Engineer: The target is thioredoxin from Negativicoccus succinicivorans: MANITEITTAQEFESEVKSEKGAVLVDFWASWCGPCKMITPVVDKLAEEYAGKIKVVKVNVDEGGDLAGQMDVMGVPSLIFFQNGEEVKRIVGNRPDELKAAFAEYAK

The starting minibinder is: GREAILRRFENPKDDFKVARKILRRMGKEEVVIEIIKHFWKIQKILMQPGYDEQEVYDILDLVEEIREEGLNN

Predicted starting complex, target first:
Amino acid sequence: MANITEITTAQEFESEVKSEKGAVLVDFWASWCGPCKMITPVVDKLAEEYAGKIKVVKVNVDEGGDLAGQMDVMGVPSLIFFQNGEEVKRIVGNRPDELKAAFAEYAK
Amino acid sequence: GREAILRRFENPKDDFKVARKILRRMGKEEVVIEIIKHFWKIQKILMQPGYDEQEVYDILDLVEEIREEGLNN
Repeated sequence: MANITEITTAQEFESEVKSEKGAVLVDFWASWCGPCKMITPVVDKLAEEYAGKIKVVKVNVDEGGDLAGQMDVMGVPSLIFFQNGEEVKRIVGNRPDELKAAFAEYAK
Repeated sequence: GREAILRRFENPKDDFKVARKILRRMGKEEVVIEIIKHFWKIQKILMQPGYDEQEVYDILDLVEEIREEGLNN
């Protein structure tokens, strides 16, 4: 199983993302989002490859909409990297090469 | 056409980026979140085959009204 945690609330975001000392990718997505479906297998494969180095968390905006809105997610997919609880990069749209490069960068 | 609608959707997002900062300084986080949820609704509509262009324009008009009321009150 990929080590992917699904969350919906600001409380879960605090415990699963903001309190994490290492690197975390937060993947904001929706079931109606075609580009999300295209990037999902890339995210899942990277989550396995970087298990233990980058934690992967997913938020469905239809279920975690207030959280997604608080994070200024104005469209999906939005893939946001955190390091020691601080946002360090945000990738908007289906951009697999940029995503792969970011995983390699923040796994160091 | 579709291209014009897509570009019209992007322009309100750019206008909103500035307003978002102001609204948050005013303590109106709920207004910011409400507008963002409308942007997702538009994105969802545009991904449906045969979407209703008037529905998108109605939502964009609503977003503008919400933004201006938030900034002026």

Analyst: Every structure and every effect on binding described here comes from computation rather than experiment.

Engineer: The first candidate puts V32T and M47F into the binder. What do those positions touch, and what happens?

Analyst: V32 only grazes target D72, while M47 rests against target W32, C33 and P35. Predicted affinity is essentially unchanged, so the starting design remains the current lead. F47 meets the same neighbours, T32 has no stable contact, and binder Q43 picks up target G75. An aromatic ring at 47 seems to offer little over methionine.

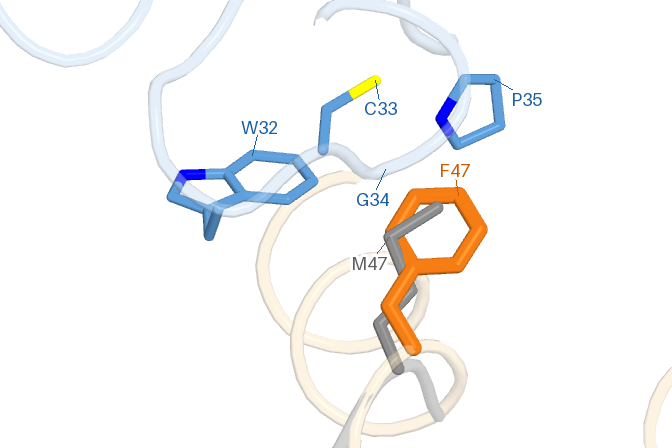
M47F beside target W32, C33, G34 and P35, with the old side chain gray, the new one orange and target residues blue. Each close-up shows one of several predicted models, with close polar atoms joined by dashes; only those that persist from model to model count as bonds in the text.

Engineer: What about F16L with M47E?

Analyst: F16, in the first helix, lies against target M74, and M47, in the second, covers target W32, C33 and P35. The modelled interface improves greatly, making this the current lead. L16 has no steady partner and binder W40 loses its packing against target V73, but E47 hydrogen-bonds to the backbone of target G34. A carboxylate suits an exposed backbone amide near the start of a helix, which may explain the gain, though neither mutation is tested alone.

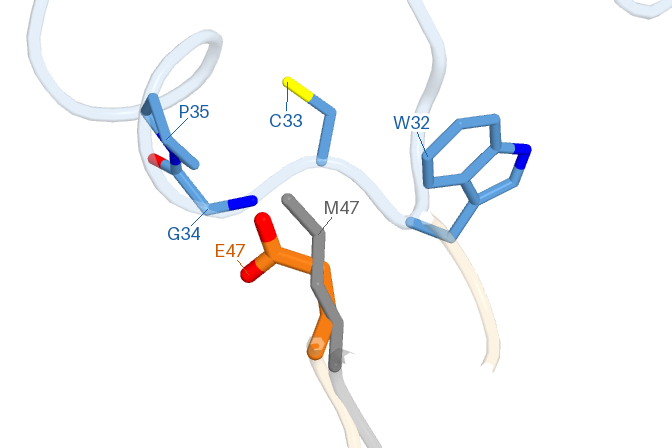
M47E beside target W32, C33, G34 and P35.

Engineer: How do F39W and Q43Y fare on that background?

Analyst: F39 touches target M74. Q43 sits against target W32 and hydrogen-bonds to the target's V76 backbone. The pair is expected to reduce affinity sharply. Both new rings keep the packing partners, but the backbone bond disappears, and binder W40 shifts from target G65 and A68 toward V73, M74 and G75. Tyrosine probably cannot reproduce the bonding geometry of glutamine, and the added bulk may displace its neighbour.

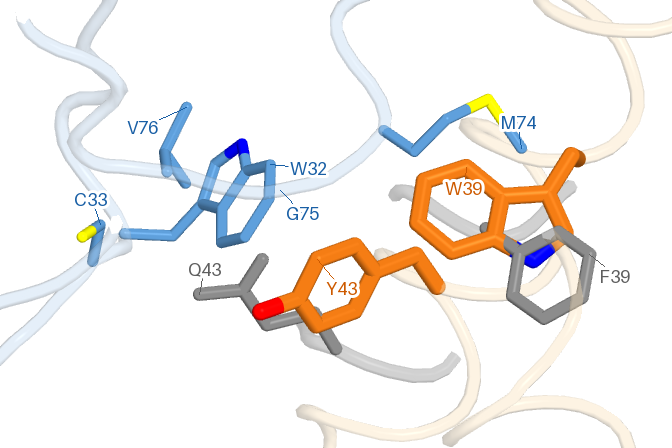
Q43Y and F39W with target W32, C33, M74, G75 and V76.

Engineer: And E29G with E47D?

Analyst: E29 brushes target G69 and Q70, and E47 bonds to the target's G34 backbone. The modelled interface deteriorates severely. No reliable bound arrangement emerges, so new contacts cannot be described. Aspartate may be too short to reach that backbone, and glycine may loosen the binder's second helix.

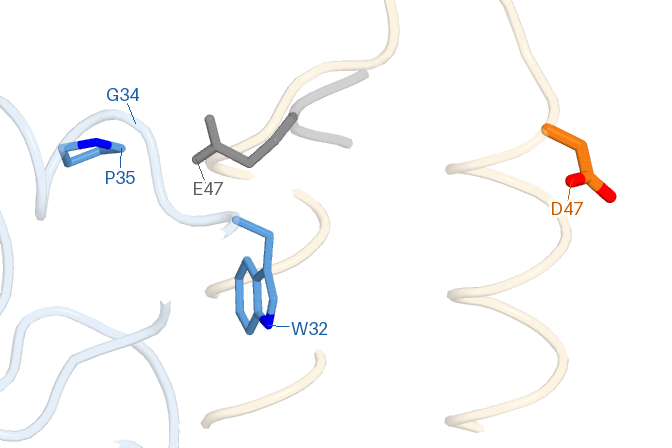
E47D overlaid on the earlier design's pose, near target W32, G34 and P35.

Engineer: What do D15E and W40L do?

Analyst: D15 has no stable target contact. W40 spans target W32, V61, G65 and A68 and hydrogen-bonds to the target's V73 backbone. This candidate is expected to enhance affinity and becomes the current lead, keeping L16 and E47. L40 gives up the hydrogen bond and nestles against target V61 and G75. Binder K37, Q43 and E47 gain packing against target D66, V76 and W32, respectively. The smaller side chain may let the helix settle more closely, although E15 could also contribute.

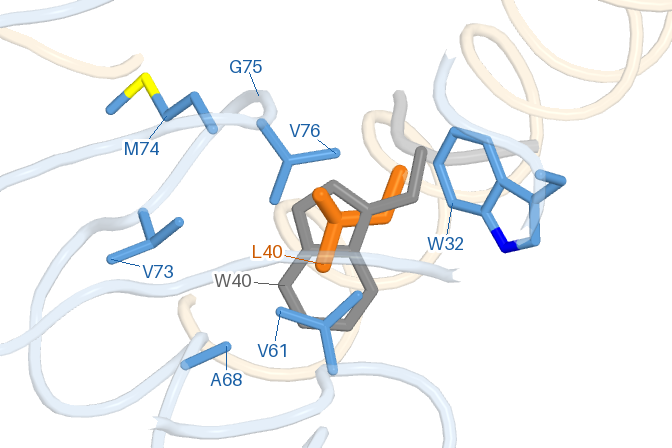
W40L among target W32, V61, A68, V73, M74, G75 and V76.

Engineer: Suppose the binder takes E34K and L40W.

Analyst: E34 has no lasting contact, and L40 meets target V61 and G75. The modelled interface deteriorates. W40 recovers its earlier contacts, including the bond to target V73, but binder L16 loses target M74 and binder K37 stops packing against target D66. Tryptophan's wider reach seems to come at its neighbours' expense, though the charge reversal at 34 may matter too.

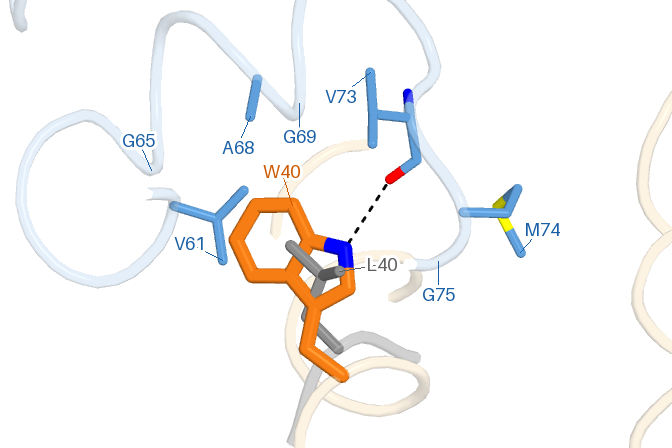
L40W near target V61, G65, A68, V73 and G75.

Engineer: What if L40W comes with L23I?

Analyst: L23 does not steadily engage the target, and L40 again starts against target V61 and G75. Here the mutations are expected to reduce affinity greatly. W40 makes the same contacts as in the previous candidate, while binder L16, R20 and K37 lose packing. The recurring losses point toward tryptophan. Contacts do not explain the larger drop, but isoleucine favors a helix less than leucine does.

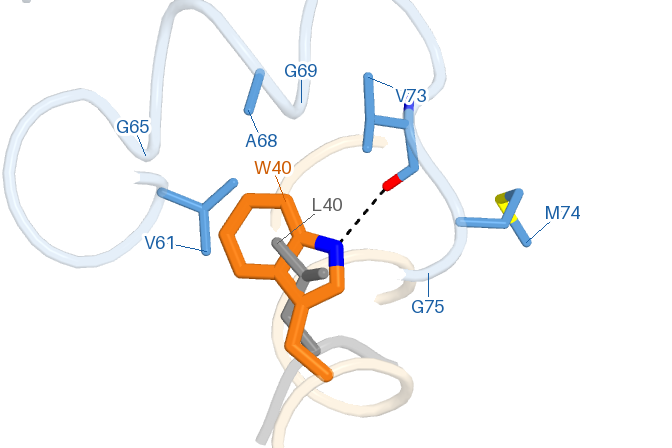
L40W with target V61, G65, A68, G69 and M74.

Engineer: How does the pairing of L16V and F39Y turn out?

Analyst: In the current lead, both L16 and F39 touch target M74. With the mutations, the modelled interface deteriorates. Y39 keeps that contact, but V16 scarcely reaches the methionine, which binder R20 and L40 now also touch. Valine's shorter reach or tyrosine's polar hydroxyl could make a poorer setting for this nonpolar side chain.

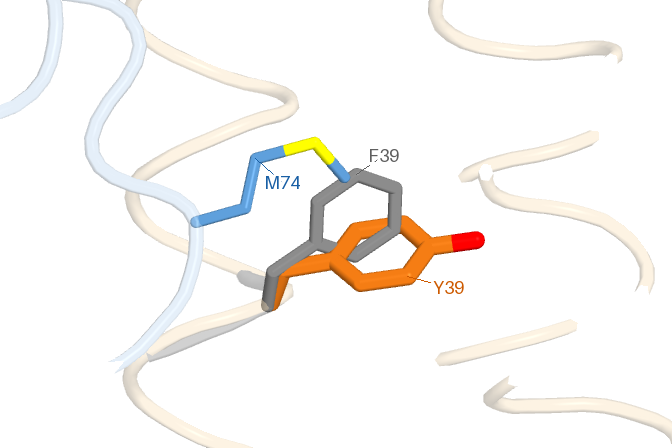
F39Y beside target M74.

Engineer: And F9L together with E15D?

Analyst: Neither F9 nor E15 holds a steady contact with the target. The candidate is expected to reduce affinity. The new residues make no stable contacts either, but binder L16 loses target M74, and binder R20 shifts its packing from target D72 to M74. An indirect effect on the first helix is plausible, though the contacts leave the cause open.

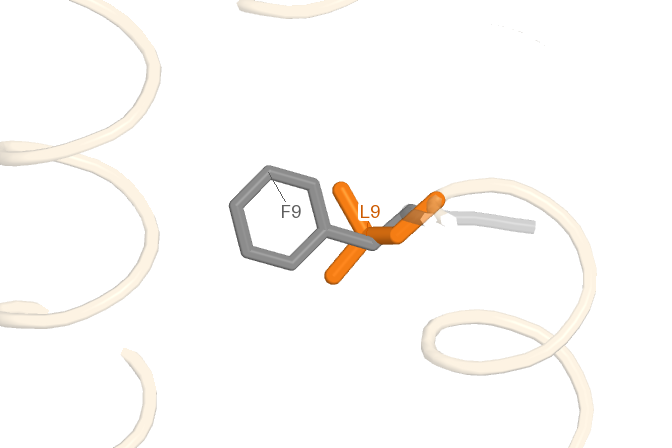
F9L, with no target residue close enough to be drawn.

Engineer: What follows from K37E and F39I?

Analyst: K37 lies along target G65 and D66, forming a salt bridge with the latter, and F39 meets target M74. The modelled interface deteriorates drastically, with no dependable placement of the binder. Glutamate would face a like charge at target D66, so repulsion is a likely cause, although losing the ring at 39 may add to it.

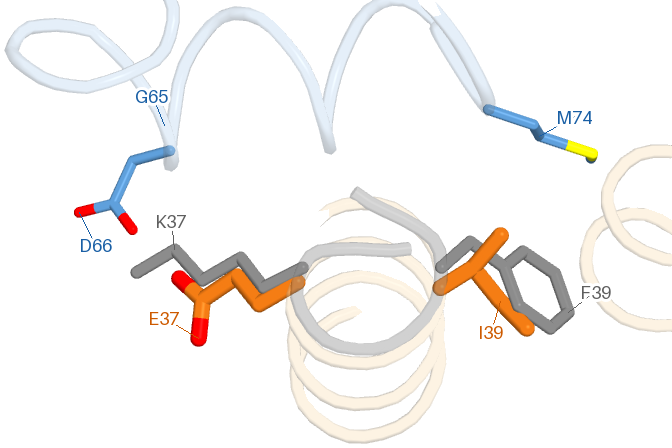
K37E and F39I overlaid on the earlier design's pose, with target G65, D66 and M74.

Engineer: How about F39R and L40I?

Analyst: F39 contacts target M74, and L40 contacts target V61 and G75. These mutations are expected to reduce affinity. R39 still reaches the methionine, but I40 trades both of leucine's partners for target W32. Shape therefore seems to matter at 40 as well as hydrophobicity, though the new charge at 39 could share the cost.

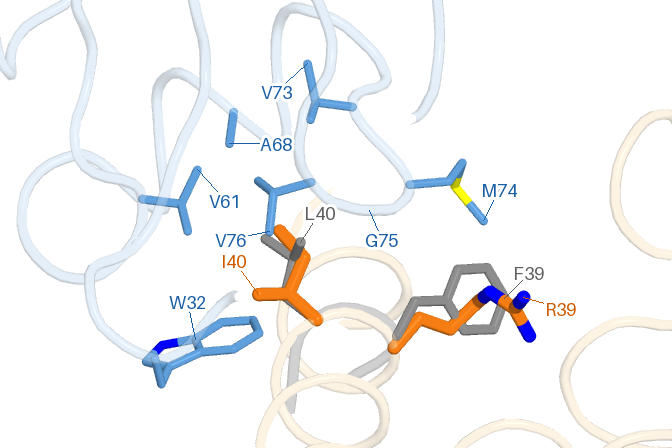
L40I and F39R among target W32, V61, M74 and G75.

Engineer: What happens with R24N and E29N?

Analyst: R24 forms a salt bridge with target D72 and hydrogen-bonds to the backbone of target G69 and Q70. E29 just skims target Q70. The modelled interface deteriorates sharply. N24 only grazes target M74, and N29 has no steady partner. Binder R20 also loses its salt bridge to target D72 and bonds to the target's M74 backbone instead. Short, neutral asparagine probably cannot anchor this polar network.

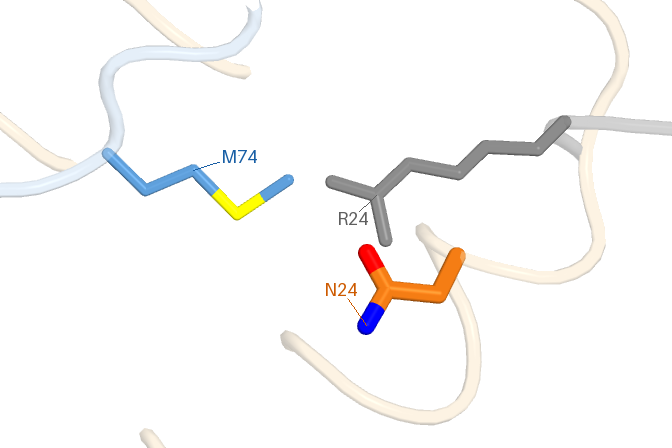
R24N near target M74, with the old binder overlaid on the new pose.

Engineer: And R24H with F39L?

Analyst: R24 starts with those same bonds to target G69, Q70 and D72, and F39 with its contact to target M74. The change is expected to reduce affinity. L39 retains the methionine, whereas H24 makes no stable contact. This fits a need for arginine's length and charge, without ruling out a cost from leucine.

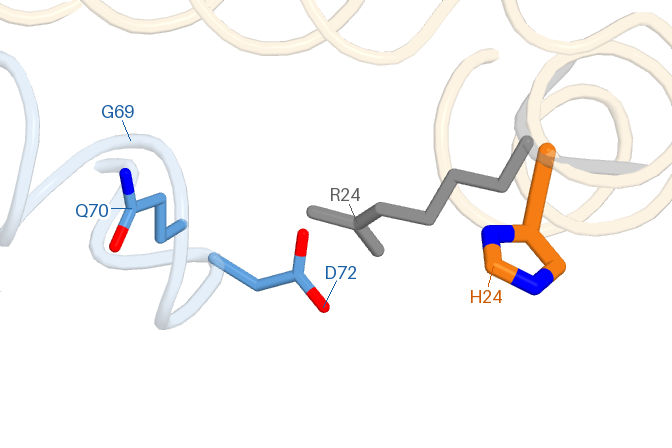
R24H beside target G69, Q70 and D72.

Engineer: Where do I33Y and K44R take the design?

Analyst: I33 rests on target G69 and Q70, and K44 on target W32. The modelled interface deteriorates greatly. R44 keeps its partner, and Y33 extends its contacts to target D66, while binder K37 loses its packing against target G65 and D66. The large ring may be crowding that lysine out.

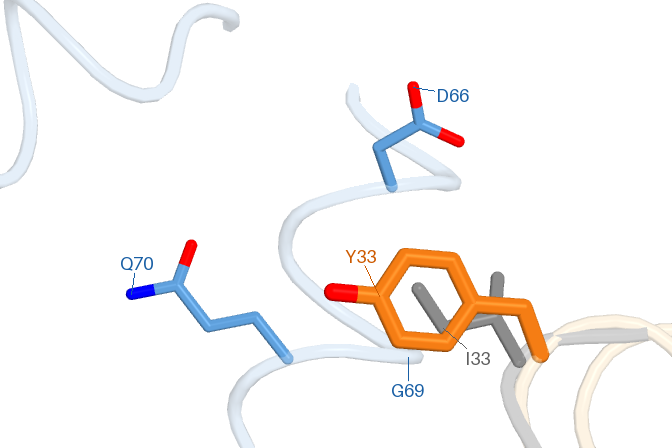
I33Y beside target D66, G69 and Q70.

Engineer: What about L40W and E47M, which restore the starting residues there?

Analyst: L40 touches target V61 and G75, and E47 now lies against target W32. Reverting both is expected to reduce affinity substantially. W40 regains its bond to target V73 and M47 meets target C33 and P35, but binder L16 and K37 again lose packing. This supports leucine and glutamate as a pair, without separating their contributions.

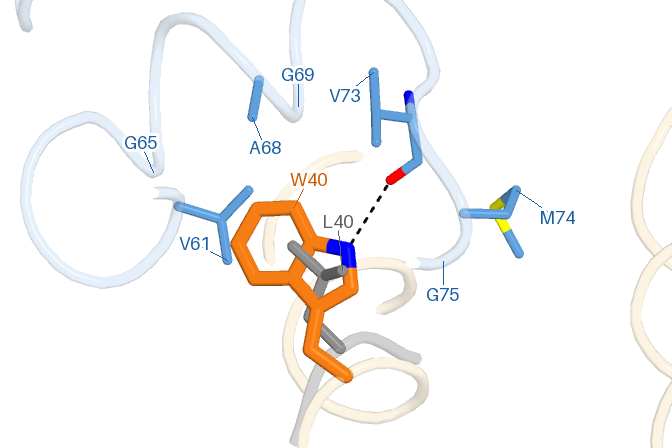
L40W among target V61, G65, A68, V73 and M74.

Engineer: How does the binder respond to R20F and R24S?

Analyst: Both arginines form salt bridges with target D72, and R24 also bonds to the backbone of target G69 and Q70. The modelled interface deteriorates severely. F20 turns to target M74, which binder L16 loses, and S24 has no lasting contact. New hydrophobic packing apparently cannot replace the charged anchor.

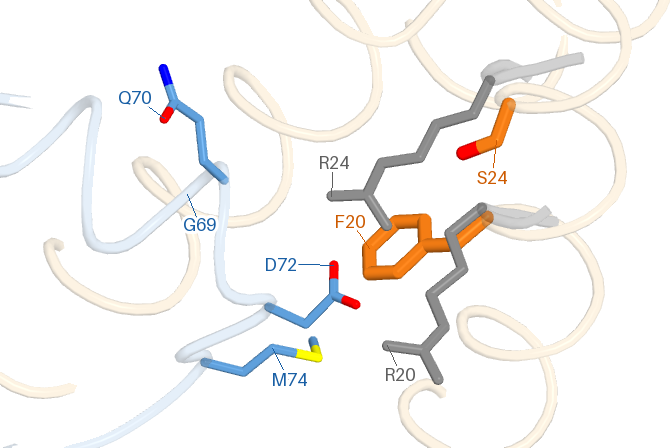
R20F and R24S with target G69, Q70, D72 and M74.

Engineer: What is the effect of I33E and F39L?

Analyst: I33 covers target G69 and Q70, and F39 touches target M74. Together the mutations are expected to reduce affinity. Both replacements keep those partners, yet binder K37 loses packing against target G65 and D66, and binder L40 loses target V61. A negative charge near this acidic surface may disturb the lysine, while the smaller residue at 39 could alter how the helix sits.

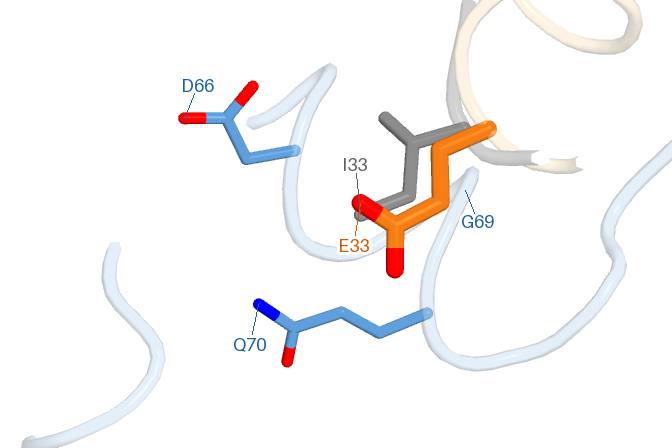
I33E beside target D66, G69 and Q70.

Engineer: And K37R with K44A?

Analyst: K37 lies against target G65 and D66 and pairs with the latter's charge, while K44 leans on target W32. The modelled interface deteriorates sharply. R37 preserves the salt bridge but loses the packing, A44 still touches the tryptophan, and binder L16 loses target M74. Positive charge alone may be insufficient at 37, or alanine may cover too little of the ring.

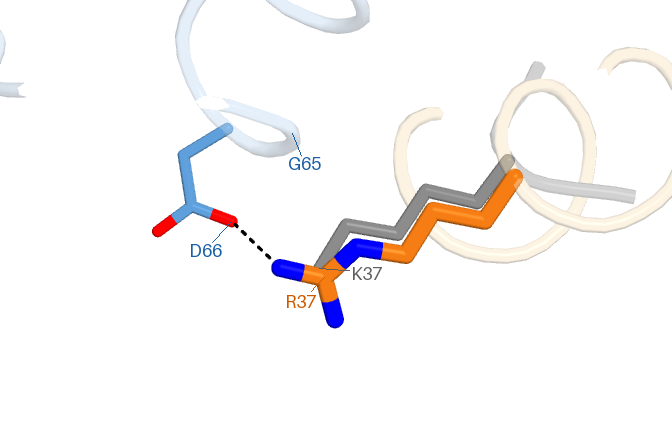
K37R beside target G65 and D66.

Engineer: Which design comes out best overall?

Analyst: The one carrying D15E, F16L, W40L and M47E. Together these are expected to enhance affinity greatly over the start, and the interface is predicted with confidence. Its sequence is: GREAILRRFENPKDELKVARKILRRMGKEEVVIEIIKHFLKIQKILEQPGYDEQEVYDILDLVEEIREEGLNN

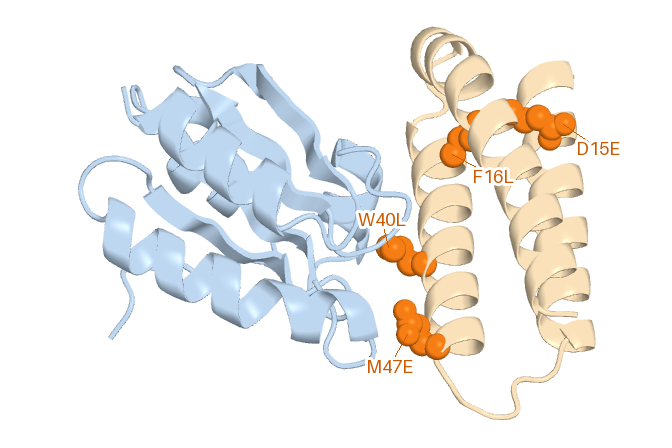
The whole final complex, with the target pale blue, the binder pale orange and side chains that differ from the start as orange spheres.

Engineer: So what does this target want from a binder?

Analyst: The predictions favor long, positive side chains facing its acidic residues. Binder R20 and R24 pair with target D72, with R24 also holding the backbone of target G69 and Q70. Binder K37 combines packing with a salt bridge to target D66.

They also favor a hydrocarbon surround for target M74, supplied by binder L16, I36, F39 and the chain of K13. Binder I33 offers a compact nonpolar fit over target G69 and Q70, and leucine at 40 suits target V61 and G75. Binder Q43, K44 and E47 flank target W32, with the glutamine bonding to the target's V76 backbone.

The predictions disfavor candidates that remove the arginines, put acids at binder positions 33 or 37, place bulky rings at 33, 40 or 43, or shorten the side chains at 44 or 47. Because the mutations come in pairs, these individual preferences remain inferences. Position 40 suggests the broadest lesson: a side chain that touches more of the target can still be the poorer choice if it keeps its neighbours from fitting.